# Reading the Surface of SarZ with a Minibinder

A leucine sits on a loop of SarZ, an HTH-type transcriptional regulator from Bacillota, offering a greasy side chain beside helices that carry polar, charged and aromatic groups. What should a 70-residue minibinder put against such a surface?

Target sequence: MERLEKLAESYKWIEKIAGKATIEFLKTTDMLEEVHDRFFKEYDLSNTKFNVLVILYKGRKEEIYMSNIGERMLLSNANITGLVDRLEEQAFVKRVRSIKDRRKIAVKITEEGVKCVEKVIEDYKIWSKRLSGTLTTEENKQLVKLLKSLQQGIMQIEREGSISPL

Starting binder: QTAEEIKEEQERILEDWRAQFYARAAELQRQIDENAKRGDPGLQAVLEARHARTARNLQSAQTQLAVVQH

Backbone model:
Amino acid sequence: MERLEKLAESYKWIEKIAGKATIEFLKTTDMLEEVHDRFFKEYDLSNTKFNVLVILYKGRKEEIYMSNIGERMLLSNANITGLVDRLEEQAFVKRVRSIKDRRKIAVKITEEGVKCVEKVIEDYKIWSKRLSGTLTTEENKQLVKLLKSLQQGIMQIEREGSISPL
Amino acid sequence: QTAEEIKEEQERILEDWRAQFYARAAELQRQIDENAKRGDPGLQAVLEARHARTARNLQSAQTQLAVVQH
Repeated sequence: MERLEKLAESYKWIEKIAGKATIEFLKTTDMLEEVHDRFFKEYDLSNTKFNVLVILYKGRKEEIYMSNIGERMLLSNANITGLVDRLEEQAFVKRVRSIKDRRKIAVKITEEGVKCVEKVIEDYKIWSKRLSGTLTTEENKQLVKLLKSLQQGIMQIEREGSISPL
Repeated sequence: QTAEEIKEEQERILEDWRAQFYARAAELQRQIDENAKRGDPGLQAVLEARHARTARNLQSAQTQLAVVQH
């Protein structure tokens, strides 16, 4: 009973122009995630691995612990351990005993890791300009304006009360 | 407006986005922890999916910051 009513409501929403715009937005975000995954895959990376390398790259003159990386990326200790294991296998990072606290394991970026980060940053700059160039400057400005209007409408709906049956 | 001023404004905007995603993820983690004690597995799955998406958004903001700061 409730499932059929939700299905019927979904179909009505899809038929509206506003519903079509929302579906196109969701599709676009999924496509953007996938194309970024493909970009990083060409370097045997993921966005997550690249973020670890950037943290270590920017902090290469400091001791950075596994817990520091996890806190900045909102990842568990187990996830960070696995990421560091894989990056060490790629020769991009090395574990070292901390000088400041010998019971802690610091992580250092290698020379190969530095070269990788710098190349990926430069290639990403070029590649991302191709993405933003699919629309004109005026079209991008209008898109930002429309997206901000939608965000304001969503916030107004939330202020008027609970809207989530889920 | 100089190139340096434009870069500083972009960094401020991106850092604000990073901070917002971080705060949202922290709130989602609090809800996950609370729900784990009360035992609604359907809600648990929804909250964990939202947290994972928020973490990906955080990481995307951090990638953008790295590019602007380089």

Nothing here is measured: the structures are predicted, and each outcome comes from comparing how the modelled interfaces score. Every step mutates the working design, meaning the best binder so far. Binder positions up to 28 discussed here lie in its first helix, 48 to 69 in its second, and 70 in the terminal loop.

## The loop and the central asparagines

Binder Tyr22 touches that loop leucine, Leu74, and hydrogen-bonds to the target's Glu71 backbone, while binder Thr63 bonds to target Asn47 and Asn51. What does Tyr22→Ala + Thr63→Leu do?

Result: Predicted binding is unchanged, and the starting design stays. Ala22 leaves the loop, while Leu63 meets target Phe40, Phe50 and Tyr124. New hydrophobic contact may offset the lost bonds.

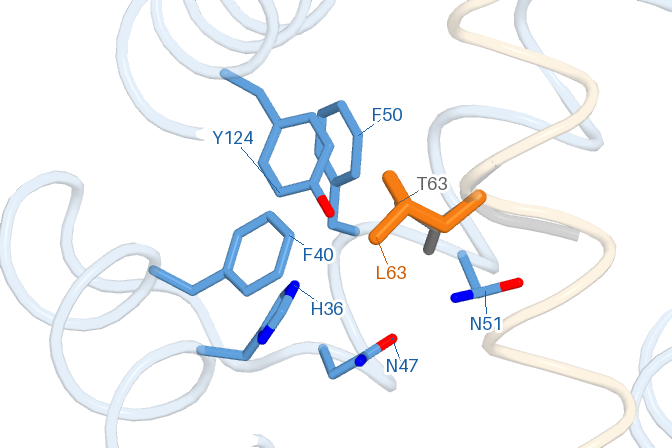
Thr63→Leu near target Phe40, Phe50 and Tyr124, with the old side chain gray, the new one orange and target residues blue. Here and below, any dashes link polar atoms that lie close in one sampled model; the text follows the consensus of the predictions, so the two can differ.

Binder Leu58 rests against target Met73 and Leu74. How does Leu58→Lys fare?

Result: It scores below the working design. Lysine keeps Leu74 and bonds to the target's Arg72 backbone but loses Met73, suggesting that nonpolar contact matters more here.

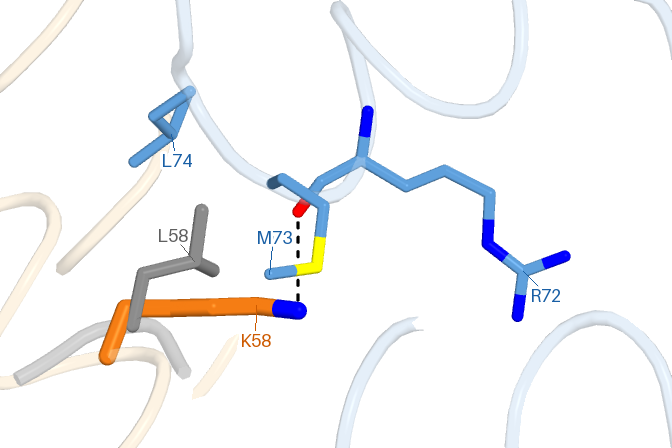
Leu58→Lys beside target Arg72, Met73 and Leu74.

Binder Ser60 only grazes target Asn47. What follows from Ser60→Tyr?

Result: The score holds level, so serine stays. The ring reaches target His36, apparently adding little.

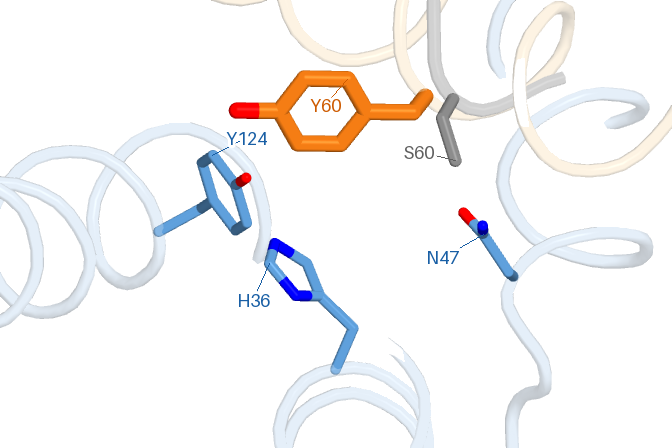
Ser60→Tyr with target His36, Asn47 and Tyr124.

Binder Gln59 bonds to target Thr48 and lies against Asn51 and Met73; binder Gln62 bonds to that same asparagine. What about Gln59→Val + Gln62→Met?

Result: The pair scores about the same and is not kept. Val59 touches target Asn47, and Met62 lies across Asn51, Ile55 and Met73, perhaps compensating for the lost polar contacts.

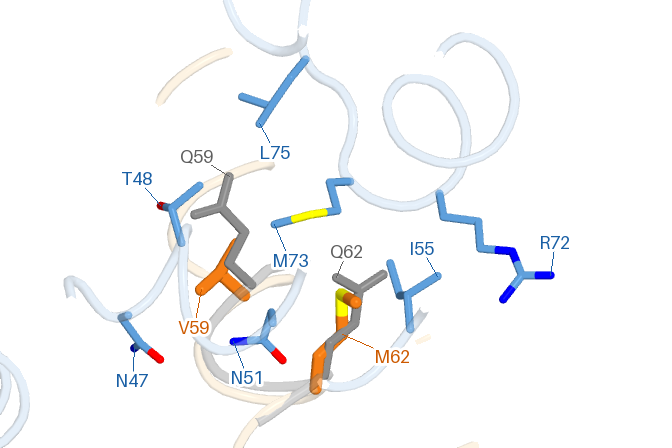
Gln59→Val + Gln62→Met among target Asn47, Thr48, Asn51, Ile55 and Met73.

Binder Tyr22, Leu58 and Gln59 all touch the target loop, and binder Arg53 forms a salt bridge with target Glu33. Where does Tyr22→Leu + Arg53→Ser + Leu58→Phe + Gln59→Val lead?

Result: Predicted binding is greatly reduced. The binder cannot be placed reliably, so contacts cannot tell us which mutation is responsible.

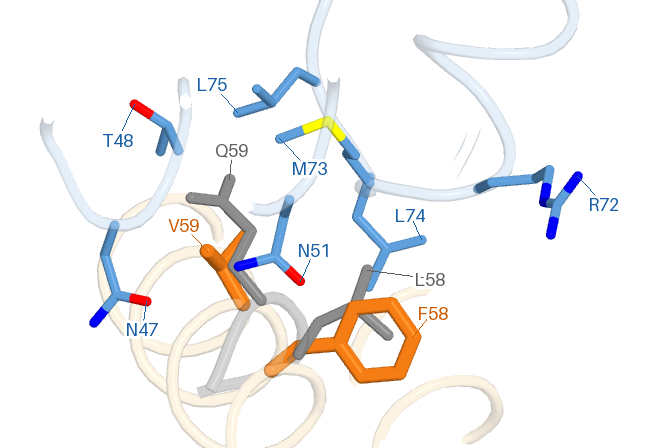
Gln59→Val + Leu58→Phe with target Thr48, Asn51, Met73 and Leu74.

Binder Thr63 bonds to the central asparagines and touches target Phe50 and Tyr124, while binder Gln64 brushes Tyr124. What happens with Thr63→His + Gln64→Phe?

Result: This variant is predicted to bind worse. His63 still bonds to both asparagines and trades Tyr124 for target Phe40; Phe64 remains marginal. The contacts do not clearly explain the drop.

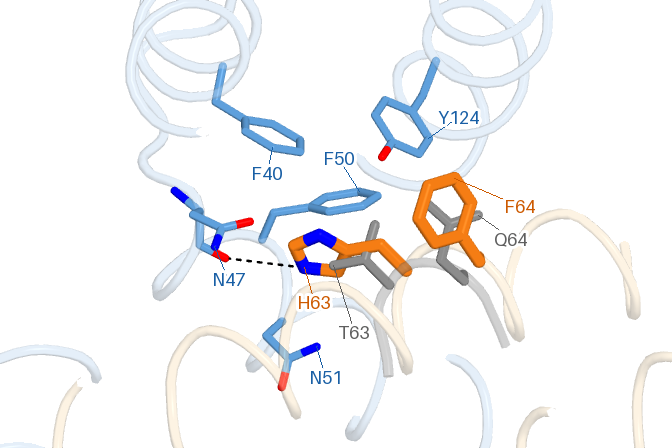
Thr63→His + Gln64→Phe near target Phe40, Asn47, Asn51 and Tyr124.

Return to binder Tyr22, against target Leu74 and the Glu71 backbone. What is the effect of Tyr22→Asp?

Result: Predicted binding is reduced. Aspartate makes no lasting contact, and binder Leu58 loses target Met73. A short, charged group probably suits neither the leucine nor the nearby glutamate. Alanine also lost contact, but its accompanying mutation may have masked the cost.

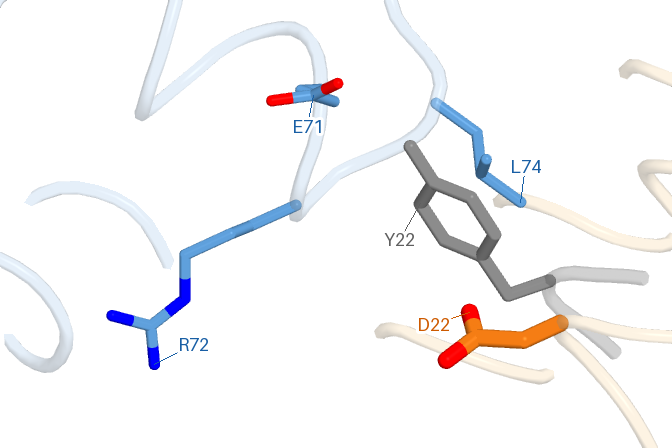
Tyr22→Asp beside target Glu71, Arg72 and Leu74.

Binder Leu58 covers target Met73 and Leu74, and binder Ala66 sits against target Val54. How does Leu58→Gln + Ala66→Ser compare?

Result: It scores below the working design. Gln58 retains only Leu74, and Ser66 hardly reaches Val54. Both put polar groups against nonpolar surface, so either could contribute.

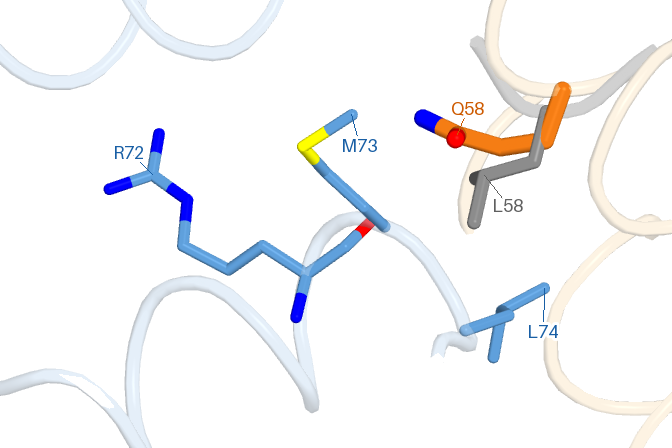
Leu58→Gln with target Arg72, Met73 and Leu74.

At the same patch of target Met73 and Leu74, what does Leu58→Phe do alone?

Result: The design is predicted to bind far worse, with no dependable placement. Hydrophobicity seems insufficient without leucine's shape. This mutation could also account for the earlier fall in the combination containing it.

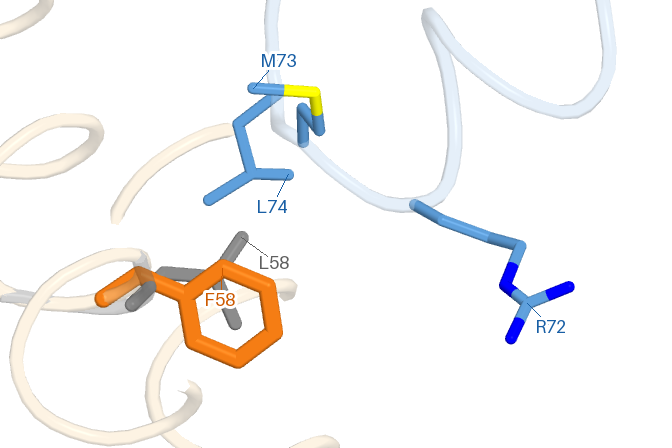
Leu58→Phe with target Arg72, Met73 and Leu74.

## The helical face and its edges

Binder Ser60 still only skims target Asn47. What about Ser60→Leu?

Result: Predicted binding is unchanged, and serine remains. Like tyrosine, leucine reaches target His36, a contact that seems worth little alone.

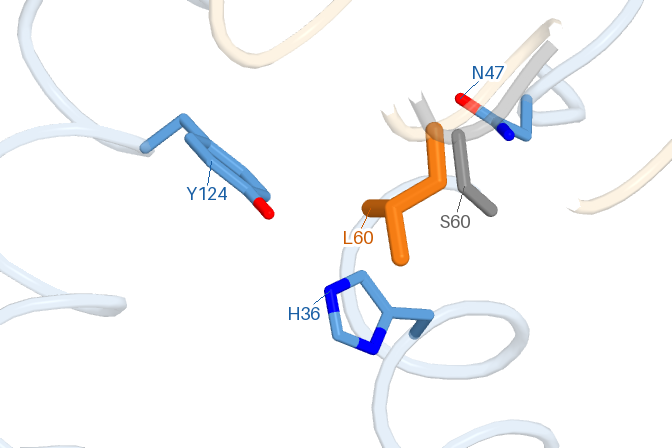
Ser60→Leu near target His36, Asn47 and Tyr124.

The binder's terminal His70 leans on target Ile121. What comes of His70→Ile?

Result: Predicted binding is improved, and this becomes the working design. Ile70 keeps Ile121 and adds target Tyr57 and Lys58. A branched hydrocarbon plausibly fits well between the ring and the lysine's aliphatic stem.

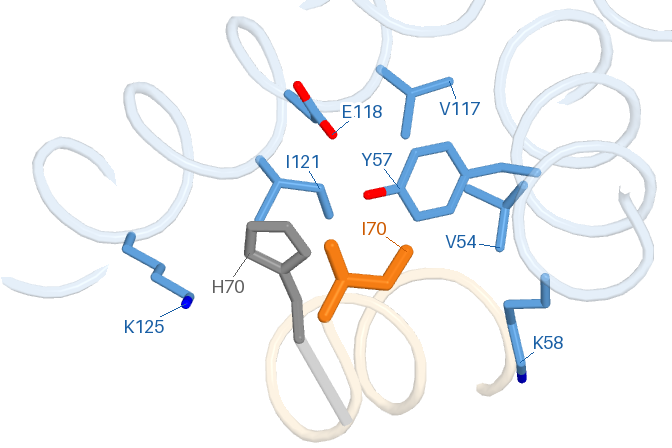
His70→Ile among target Tyr57, Lys58 and Ile121.

Binder Ala55 skims the target loop, Thr63 bonds to the asparagines, Gln64 now bonds to target Tyr124, and Ala66 meets target Val54. How does Ala55→Ile + Thr63→Leu + Gln64→Leu + Ala66→Arg fare?

Result: It scores far below the working design. Ile55 touches target Leu74, Leu63 reaches Phe40, and Arg66 bonds to Asn51. However, positions 63 and 64 lose their hydrogen bonds, and binder Ala25 and Leu58 lose loop contacts. Added bulk may shift the binder.

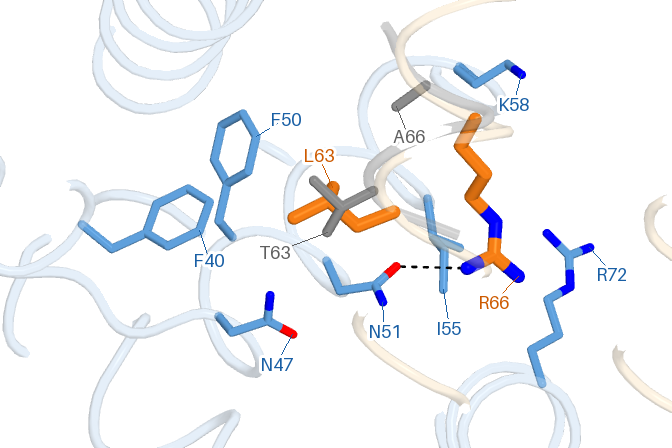
Thr63→Leu + Ala66→Arg near target Phe40, Phe50, Asn51 and Ile55.

Binder Arg56 forms a salt bridge with target Glu33. What does Arg56→Gln change?

Result: The score is about the same, and arginine stays. Glutamine gives up the bridge and merely brushes target Asn47. The bridge looks dispensable, perhaps because binder Arg53 also pairs with Glu33.

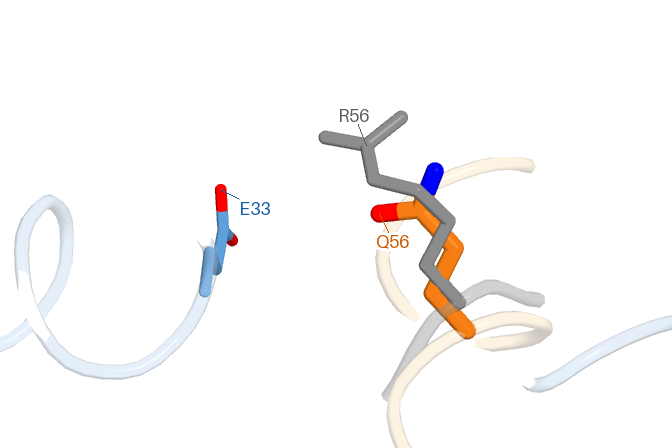
Arg56→Gln beside target Glu33.

Binder Leu58 and Gln59 contact the target loop, Thr63 the asparagines, and Ile70 the patch around target Ile121. What follows from Leu58→Trp + Gln59→Glu + Thr63→Trp + Ile70→Trp?

Result: Predicted binding is sharply reduced. Trp58 stays on the loop, Glu59 bonds to target Asn47 and Thr48, and Trp63 spreads over the aromatics, but Trp70 disengages. That loss, crowding or a partly buried charge could be responsible.

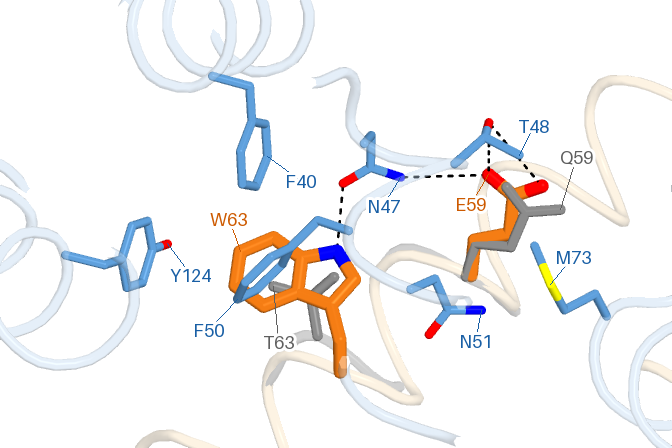
Thr63→Trp + Gln59→Glu among target Phe40, Asn47, Thr48, Phe50 and Asn51.

Binder Ala25 touches target Leu74, while binder Arg56, Gln64 and Gln69 pair with target Glu33, Tyr124 and Lys58 respectively. What about Ala25→Leu + Arg56→Leu + Gln64→Glu + Gln69→Leu?

Result: The variant is predicted to bind far worse, and its position is uncertain. Crowding at the loop or lost polar contacts are possible causes, but neither is isolated.

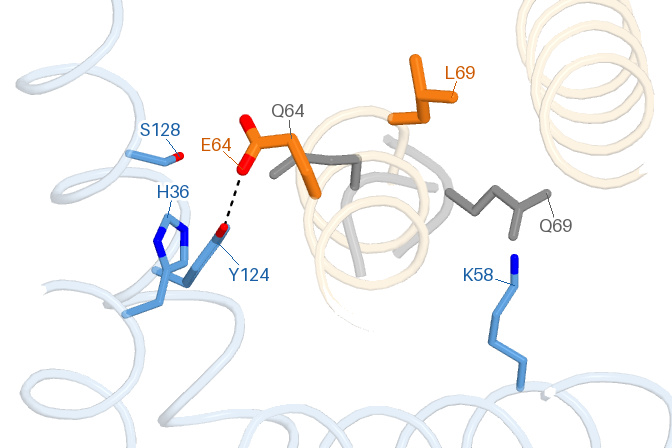
Gln64→Glu + Gln69→Leu with target His36, Lys58 and Tyr124.

## The loop's rim and the aromatic patch

Binder Glu48 has no regular partner on the target, and binder His51 just reaches target Leu74. What does Glu48→Lys + His51→Tyr do?

Result: The pair scores above the working design and is carried forward. Tyr51 settles against Leu74, while Lys48 stays out of contact. Better cover of the leucine is the likely reason, though the charge reversal may contribute.

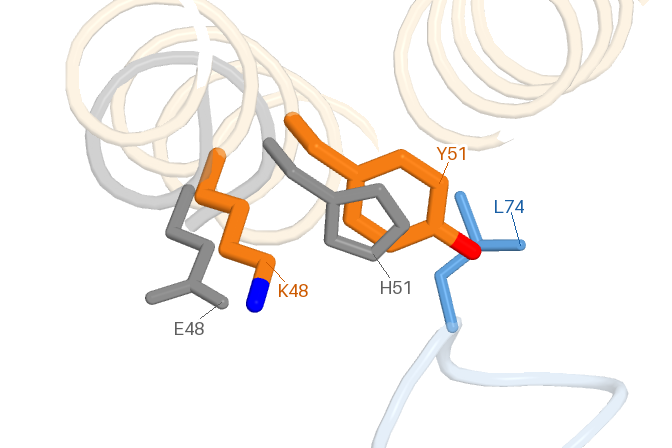
His51→Tyr + Glu48→Lys with target Leu74.

Binder Phe21 makes no lasting target contact, Arg56 pairs with target Glu33, Ser60 grazes target Asn47, and Thr63 bonds to both asparagines. How does Phe21→Leu + Arg56→Gln + Ser60→Met + Thr63→Ile compare?

Result: Predicted binding is improved, and all four mutations are kept. Leu21 and Gln56 stay clear of the target, Met60 meets target His36, and Ile63 lies against target Phe40 and Asn47. Binder Glu9 also gains a salt bridge to target Lys148. Joint nonpolar contact from positions 60 and 63 may help, but no single mutation can be credited.

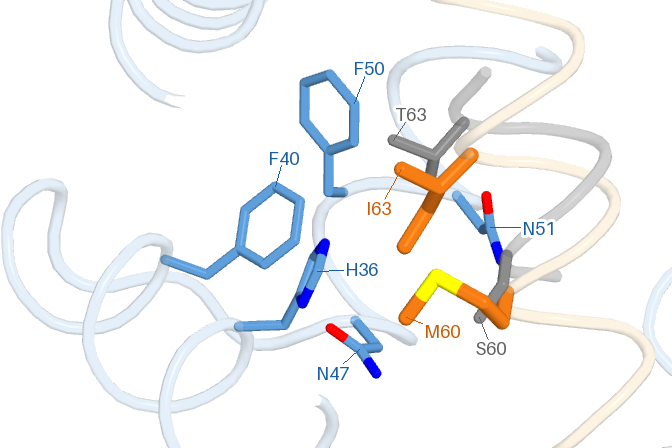
Thr63→Ile + Ser60→Met near target His36, Phe40 and Asn47.

Binder Ala25 touches target Leu74 and Gln69 bonds to target Lys58, while binder Leu28 and Arg50 have no consistent target partners. What happens with Ala25→Asp + Leu28→Gln + Arg50→Leu + Gln69→Leu?

Result: It scores far below the working design, without a trustworthy placement. Charge beside Leu74, a lost bond to Lys58 or a disturbed binder fold could each play a part.

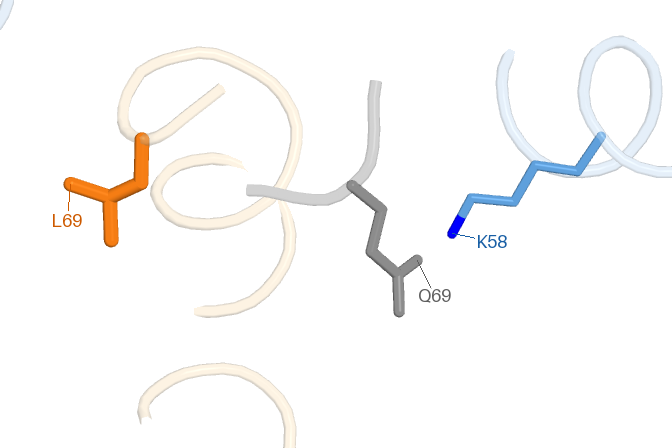
Gln69→Leu beside target Lys58, with the variant overlaid on the earlier design's pose.

## The whole interface

The best design combines Phe21→Leu + Glu48→Lys + His51→Tyr + Arg56→Gln + Ser60→Met + Thr63→Ile + His70→Ile. It is predicted to bind far better than the start, with a confidently modelled interface.

Final binder: QTAEEIKEEQERILEDWRAQLYARAAELQRQIDENAKRGDPGLQAVLKARYARTAQNLQMAQIQLAVVQI

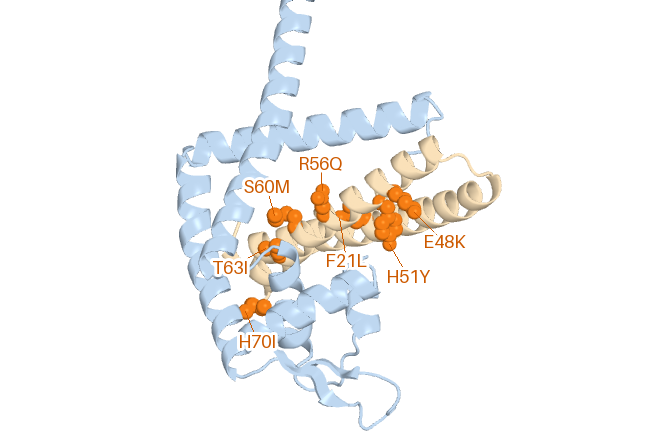
The final complex, with the target pale blue, the binder pale orange and side chains that differ from the start as orange spheres.

So what does SarZ want? At its loop, the predictions favor surrounding Leu74 with binder tyrosines at 22 and 51, alanines at 25 and 55, and above all leucine at 58, which also covers target Met73. Along the target's helices, they favor isoleucine at binder position 70 and, as part of a combination, methionine at 60 and isoleucine at 63. Binder Ala66 and Val67 complete this nonpolar stripe.

The favored design also keeps polar links from binder Arg53, Gln59, Gln64 and Gln69 to target Glu33, Asn51, Tyr124 and Lys58 respectively, although none is tested alone. The salt bridge from binder position 56 appears optional.

The predictions disfavor lysine or phenylalanine at 58, aspartate at 22, and several bulky substitutions at once. Positions 25 and 69 deserve caution, since both variants that alter them score far lower. Overall, they favor nonpolar side chains that fit their patch while leaving the loop contacts intact.